Design review of a minibinder against a Capsaspora ADF-H domain protein

The target was an ADF-H domain-containing protein from Capsaspora owczarzaki, possibly a single domain of it. Its binding site combined a largely nonpolar helical surface with neighbouring strands bearing polar side chains.

Target sequence: MHFSPECLALFNNMQRGKANHRFVIFAMNDQGCVDISQLGSATAEFDEFISALPENKPRYALYNVQYNAQDTSSRVLVVRHKLIFVQWIPESSTGKDKMYYAMNAPGVRLAGPSTNTCVQACSIGDLDLETITKAAARFEADKLVA

Starting binder, 92 residues: EPYYIRFLDRFMKRYGVDSKNMTEATVLKIIFILQEEGYEEFKEELEEEEEDEEDDVEYYSSKEKLIQAFAEFMKNMSLALYNFYEDQQRQQ

Predicted starting complex, target first:
Amino acid sequence: MHFSPECLALFNNMQRGKANHRFVIFAMNDQGCVDISQLGSATAEFDEFISALPENKPRYALYNVQYNAQDTSSRVLVVRHKLIFVQWIPESSTGKDKMYYAMNAPGVRLAGPSTNTCVQACSIGDLDLETITKAAARFEADKLVA
Amino acid sequence: EPYYIRFLDRFMKRYGVDSKNMTEATVLKIIFILQEEGYEEFKEELEEEEEDEEDDVEYYSSKEKLIQAFAEFMKNMSLALYNFYEDQQRQQ
């Protein structure tokens, strides 16, 4: 499994905090080369991310979840940012494509920046922002604030 | 029988997967469960084997190497599961 030079540079920049994309979408070709399919701007919203996912082709993605929280120790209100890994394997994709993406997902996640949460999605219904936000926030001592 | 096959068989039994009537959706679900829950069991079993085989302890001492080994293990299990499913479809 290989990553394009552009993809590796992006992973490095994201790991170092030097990138501010709201989301990044990756595609893998038949030779196992992973490359950037689409970049979301810093101001992209979740519905823009959802609209960028092909109905009939798998993708990997990184999404920067933002949520309001209150630090339980200091009671300071903050905005938290958590990077999540999304495995998009839609039901209308081919069986070969589904398996190819599913079997390589751990390796792709490992090569990218650190994520605490993996979302496995086969339909738009699996991509619920409220549910994803709760999962992304689960390891903080913070109280999630609406 | 490869270790990843025995590992896969235990996971399928644990989650009540009917190996005789596999669907594509079932195969994908098993792989998803393995991605989420398989790492800790894989890690525990490697630690037990390292206790029994001293030479292997250093091989998995780094967290990075352990996670990489799991990614390769997942690839092998996923491929084996998919091949089993395809063989079952051919035999009907």

Helix 2 of the binder lay against target K98, M99 and A102 and reached across to strand residues Q87 and Q120 and loop residues I89 and C122. Helix 3 followed target M99, M103, P106 and L110. All structures and binding outcomes here were computed, and experiments might show otherwise. Each mutant carried several replacements in the binder and was compared with the working design, the best so far.

1. Bearing E to N at position 36, Y to L at 39 and A to N at 71, the binder was predicted to bind with about unchanged strength. N36 traded packing on target Q120 for a hydrogen bond to target R109, and L39 reached target R109 and L110. The pose shifted and binder V27 and I31 lost contacts, so gains and losses may have cancelled. The starting design was kept.

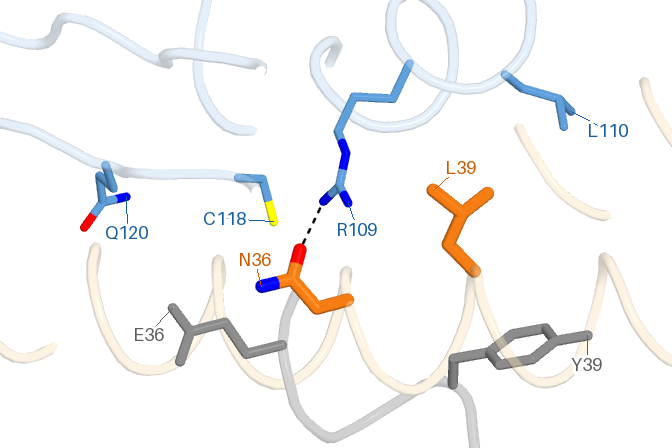
Positions 36 (E to N) and 39 (Y to L), with old side chains gray, new ones orange, and target R109, L110 and Q120 blue. Throughout, dashed lines are the polar contacts of just the one model drawn; the discussion ignores those that don't recur across predictions.

2. F to L at position 32, I to T at 67 and Y to F at 82 left the predicted hold on the target looser. Binder F32 had spanned target Q87, I89, Q120 and C122, whereas leucine reached only Q120. The other replacements kept their partners, making the lost ring the likeliest cause.

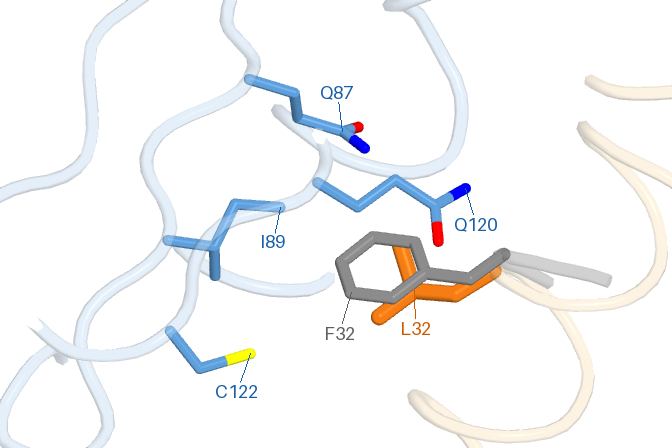
F to L at position 32, with target Q87, I89, Q120 and C122.

3. With Q to N at position 35, A to F at 71 and Y to N at 82, the predicted advantage went heavily to the working design. The shorter N35 kept a hydrogen bond to the target's A102 backbone but lost those to Q87 and Q120. Bulky F71 met target M1 and G107 instead of P106, and either change could have driven the accompanying shift in pose.

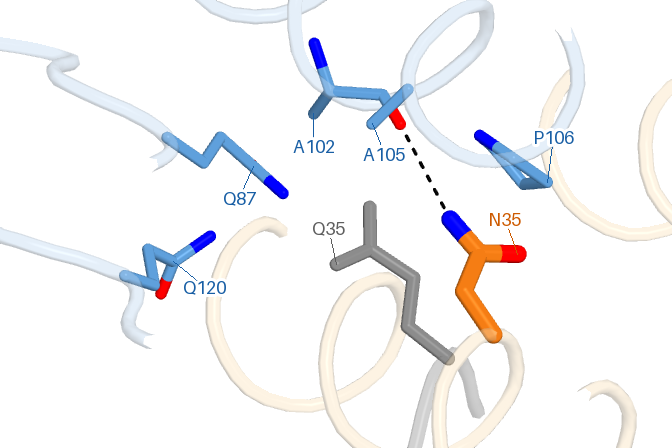
Q to N at position 35, with target Q87, A102 and Q120.

4. Predicted binding with F to N at position 32, E to R at 36 and Y to F at 82 was far weaker. The complex could not be modelled reliably, but a small amide plausibly failed to cover the surface that binder F32 had occupied.

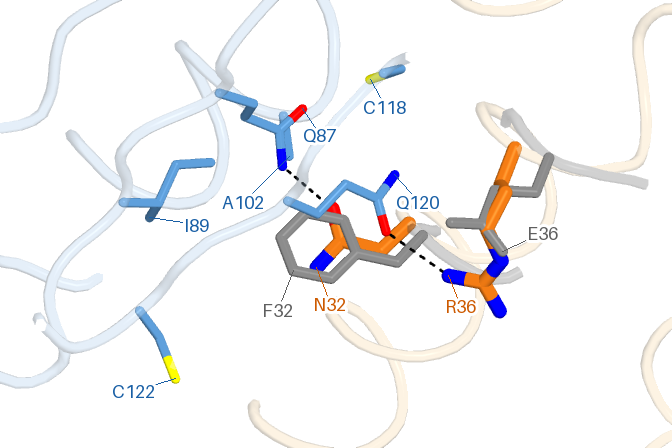
Positions 32 (F to N) and 36 (E to R), with target Q87, I89 and Q120.

5. Bearing E to G at position 41, A to N at 71 and Y to F at 82, the binder was predicted to bind far less strongly. N71 only grazed target P106, where alanine had packed, and binder Q68 left target L110. F82 stayed on target M99. Position 41 had no lasting target contact, though glycine may have destabilized helix 2.

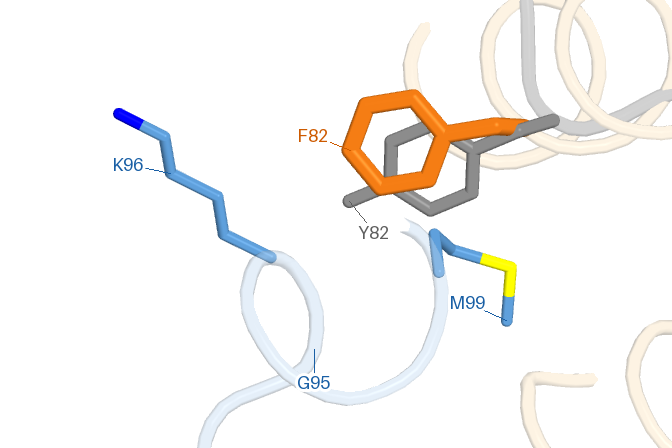
Y to F at position 82, with target G95, K96 and M99.

6. F to K at position 32, E to Q at 36 and Q to W at 68 left the computed hold far looser. No dependable pose emerged. Lysine would put a charge where the ring had met target I89 and C122, a plausible penalty that could not be separated from the other replacements.

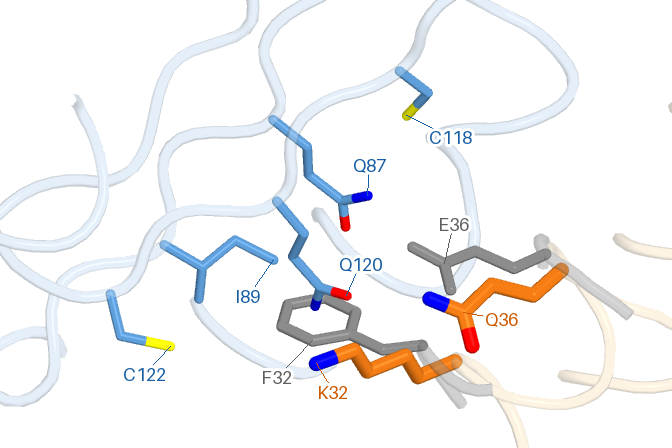
Positions 32 (F to K) and 36 (E to Q), with target I89, Q120 and C122.

7. Against I to V at position 31, F to D at 32 and E to I at 36, the working design had a large predicted advantage. The mutant's placement was uncertain. Aspartate is costly to bury, and valine may have fallen short of target A102, on which binder I31 had rested.

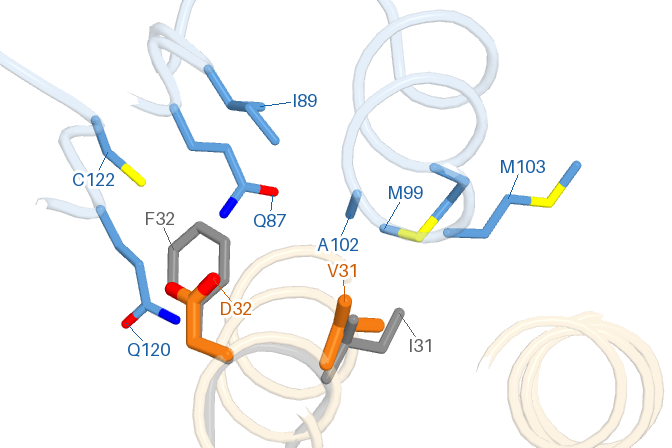
Positions 32 (F to D) and 31 (I to V), overlaid on the working design's pose, with target I89, A102 and Q120.

8. Modelled binding with L to Y at position 28, E to N at 36 and K to H at 75 was far weaker, and no trustworthy pose was found. N36 had been tolerated in mutant 1, and binder K75 had only brushed the target. Suspicion therefore fell on tyrosine, perhaps too large for leucine's place against target I89.

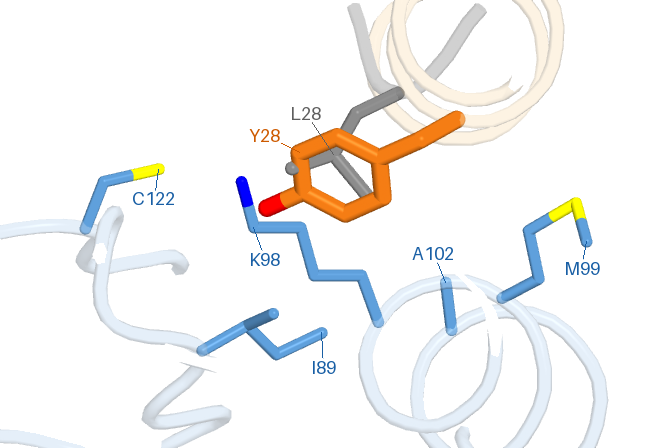
L to Y at position 28, with target I89, K98 and M99.

9. Bearing Q to M at position 35, Q to L at 68 and K to R at 75, the binder was expected to bind far less strongly. M35 exchanged glutamine's hydrogen bonds for packing against target A105, P106 and C118, while L68 lost target L110 and the pose moved. A new hydrogen bond from R75 to target N104 apparently could not compensate.

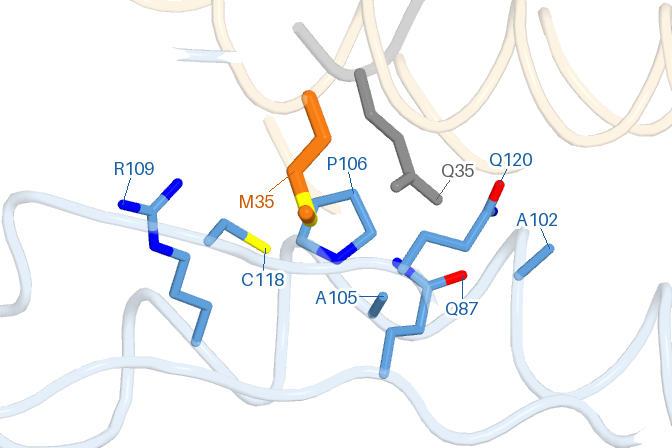
Q to M at position 35, with target Q87, A105, P106 and C118.

10. F to H at position 32, Q to L at 35 and M to Q at 74 left the predicted hold far looser. With no reliable structure, the cause could only be inferred: two nonpolar contacts became more polar, and leucine could not hydrogen-bond to target Q87 or Q120.

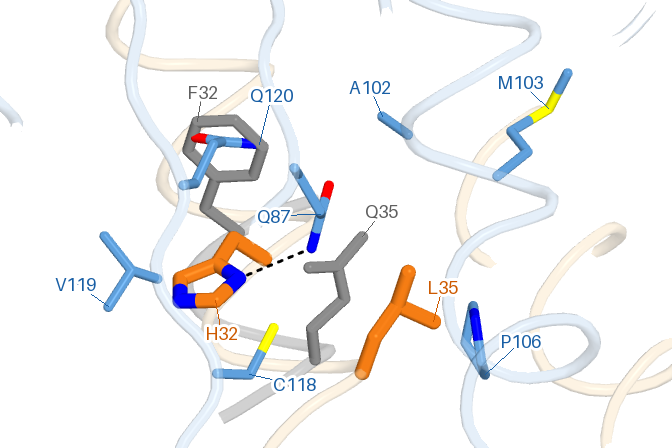
Positions 32 (F to H) and 35 (Q to L), with target Q87, A102 and Q120.

11. With E to R at position 48, I to A at 67 and Y to F at 82, the predicted advantage went to the mutant, which became the working design. A67 still touched target L110, F82 still touched target M99, and R48 had no lasting target contact. Binder E24 added packing on target K98, while binder V27 lost target M99. These small changes did not clearly explain the gain, and F82 had also appeared in losing mutants.

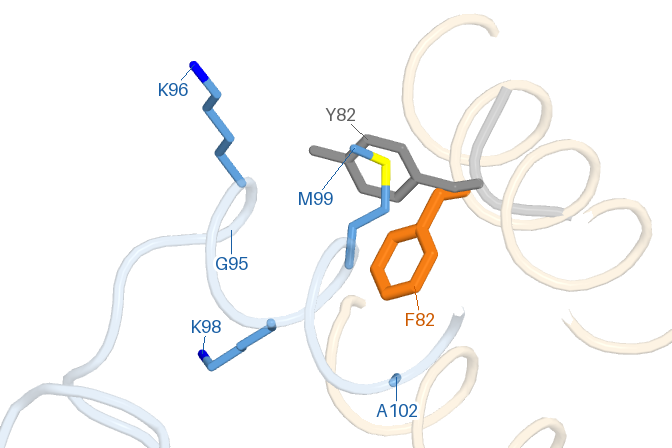
Y to F at position 82, with target K98, M99 and A102.

12. Computed binding with I to M at position 31, E to T at 36 and E to K at 51 was far weaker. M31 reached target M99 as well as A102, but T36 lost target Q120, and K51 made no steady contact. Binder F32 lost target I89, C122 and its backbone hydrogen bond with Q120, which probably outweighed the extra packing.

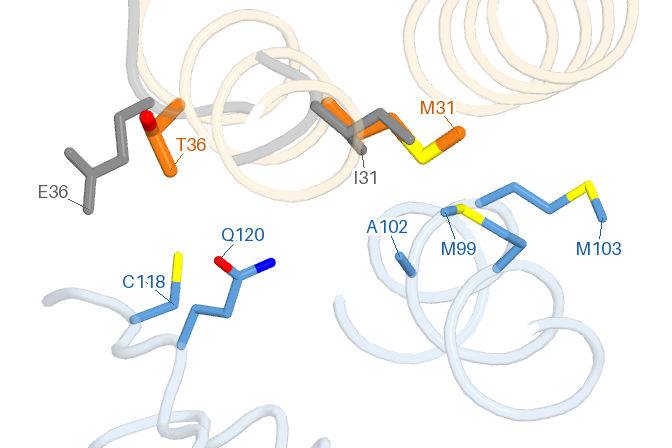
Positions 31 (I to M) and 36 (E to T), with target M99, A102 and Q120.

13. Bearing Q to L at position 35, A to M at 67 and K to R at 75, the binder was predicted to bind far less strongly. It could not be placed with confidence. As in mutant 10, leucine removed the amide that had linked target Q87, Q120 and A102, a likely contributor.

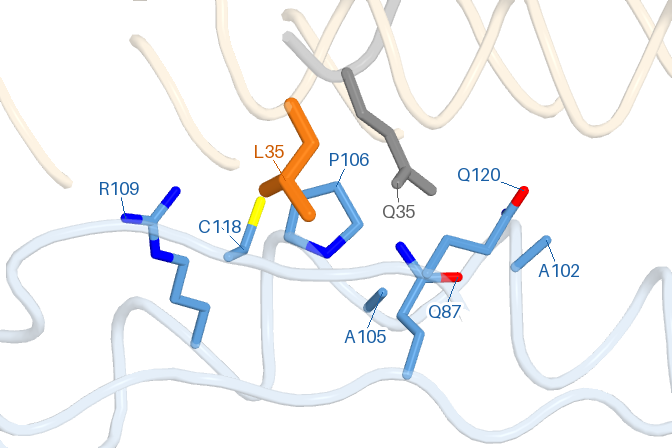
Q to L at position 35, with target Q87, A102 and Q120.

14. Q to Y at position 35, E to Q at 36 and K to V at 75 left the modelled hold far looser. Y35 hydrogen-bonded to target R109 instead of glutamine's partners, Q36 moved to target C118, and V75 only skimmed target M103. In the shifted pose, binder L28 and F32 both left target I89, suggesting that the larger side chain displaced helix 2.

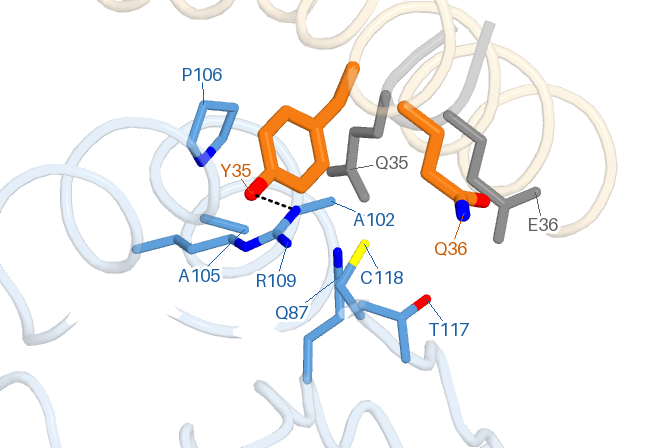
Positions 35 (Q to Y) and 36 (E to Q), with target P106, R109 and C118.

15. Against E to Q at position 24, L to V at 28 and A to S at 71, the predictions strongly favored the working design. No convincing pose was obtained. Neutral glutamine could not keep the salt bridge to target K98, and the shorter valine may have missed target I89.

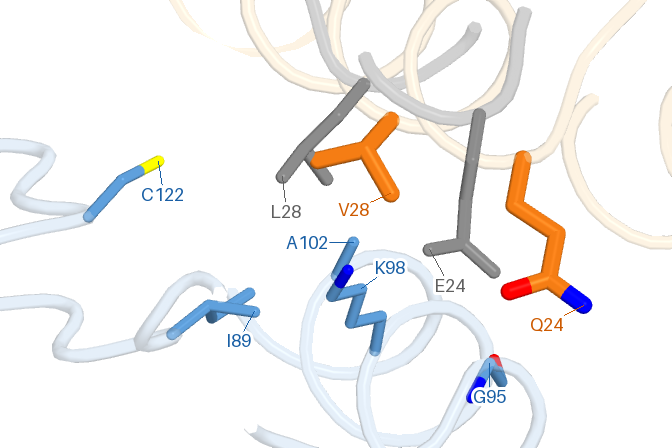
Positions 28 (L to V) and 24 (E to Q), with target I89 and K98.

16. Predicted binding with F to Y at position 42, M to A at 74 and M to A at 77 was stronger, and this mutant became the working design. A74 kept methionine's contact with target P106, while Y42 and A77 had no steady target partner. Binder V27 and L28 gained packing on target M99, and binder K75 hydrogen-bonded to target N104. Smaller side chains may have let the helices settle better, though no replacement was tested alone.

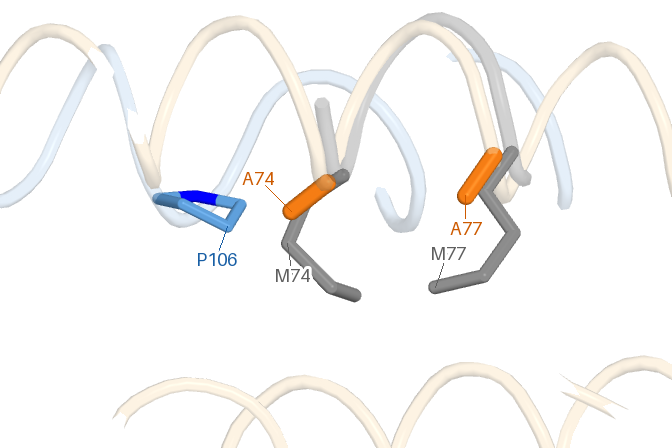
M to A at positions 74 and 77, with target P106.

17. Bearing I to M at position 31, V to E at 57 and A to N at 71, the binder was predicted to bind less strongly. M31 added target M103, N71 moved from target P106 to L110, and loop residue E57 made no steady contact. Despite new packing elsewhere, binder Q35 lost its hydrogen bond to target Q87 and binder K75 left target M103, so the replacements may have disturbed the fit.

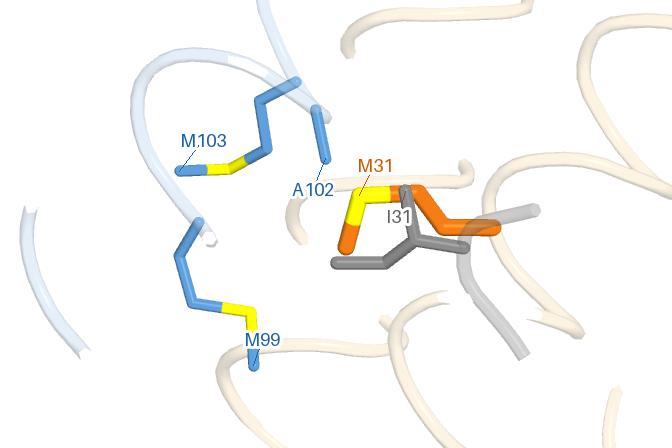
I to M at position 31, with target M99, A102 and M103.

18. I to L at position 30, L to V at 46 and K to A at 65 left the predicted hold far looser. None of these positions steadily touched the target before or after, so direct contacts did not explain the loss. Binder Y42 and F70 took over target L110 and P106 from binder Q68 and A71, hinting at altered packing within the binder.

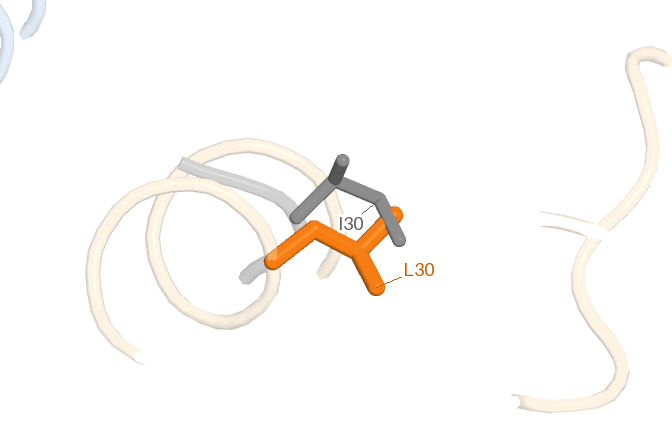
I to L at position 30, with no target residue near enough to draw.

The best design was mutant 16, predicted to bind far better than the start. It carried E to R at position 48, I to A at 67 and Y to F at 82 from mutant 11, together with F to Y at 42 and M to A at 74 and 77.

Final binder sequence: EPYYIRFLDRFMKRYGVDSKNMTEATVLKIIFILQEEGYEEYKEELEREEEDEEDDVEYYSSKEKLAQAFAEFAKNASLALFNFYEDQQRQQ

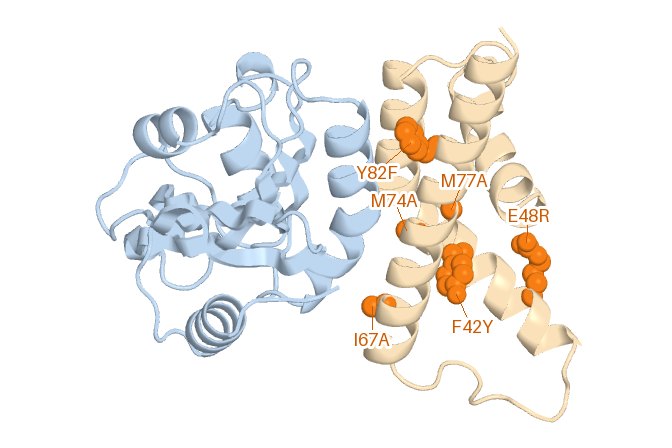
The final complex, with the target pale blue, the binder pale orange and side chains that differ from the start as orange spheres.

On binder helix 2, the predictions favored phenylalanine at 32, covering target Q87, I89, Q120 and C122, and glutamine at 35, hydrogen-bonding to target Q87, Q120 and the A102 backbone. Every mutant that altered either fared worse, although always alongside other replacements. Around them, the favored design kept an acid at 24 for target K98, aliphatic side chains at 27, 28 and 31 for target I89, M99 and A102, and glutamate at 36 for target Q120.

On helix 3, the predictions favored alanines at 67, 71 and 74 against target L110 and P106, lysine at 75 for target M103 and N104, and an aromatic ring at 82 on target M99. They argued against smaller or polar residues at 32, a shorter, nonpolar or bulky residue at 35, and new contacts gained at the expense of those two positions. Replacements outside the interface also called for care, since even seemingly mild ones could together weaken predicted binding greatly.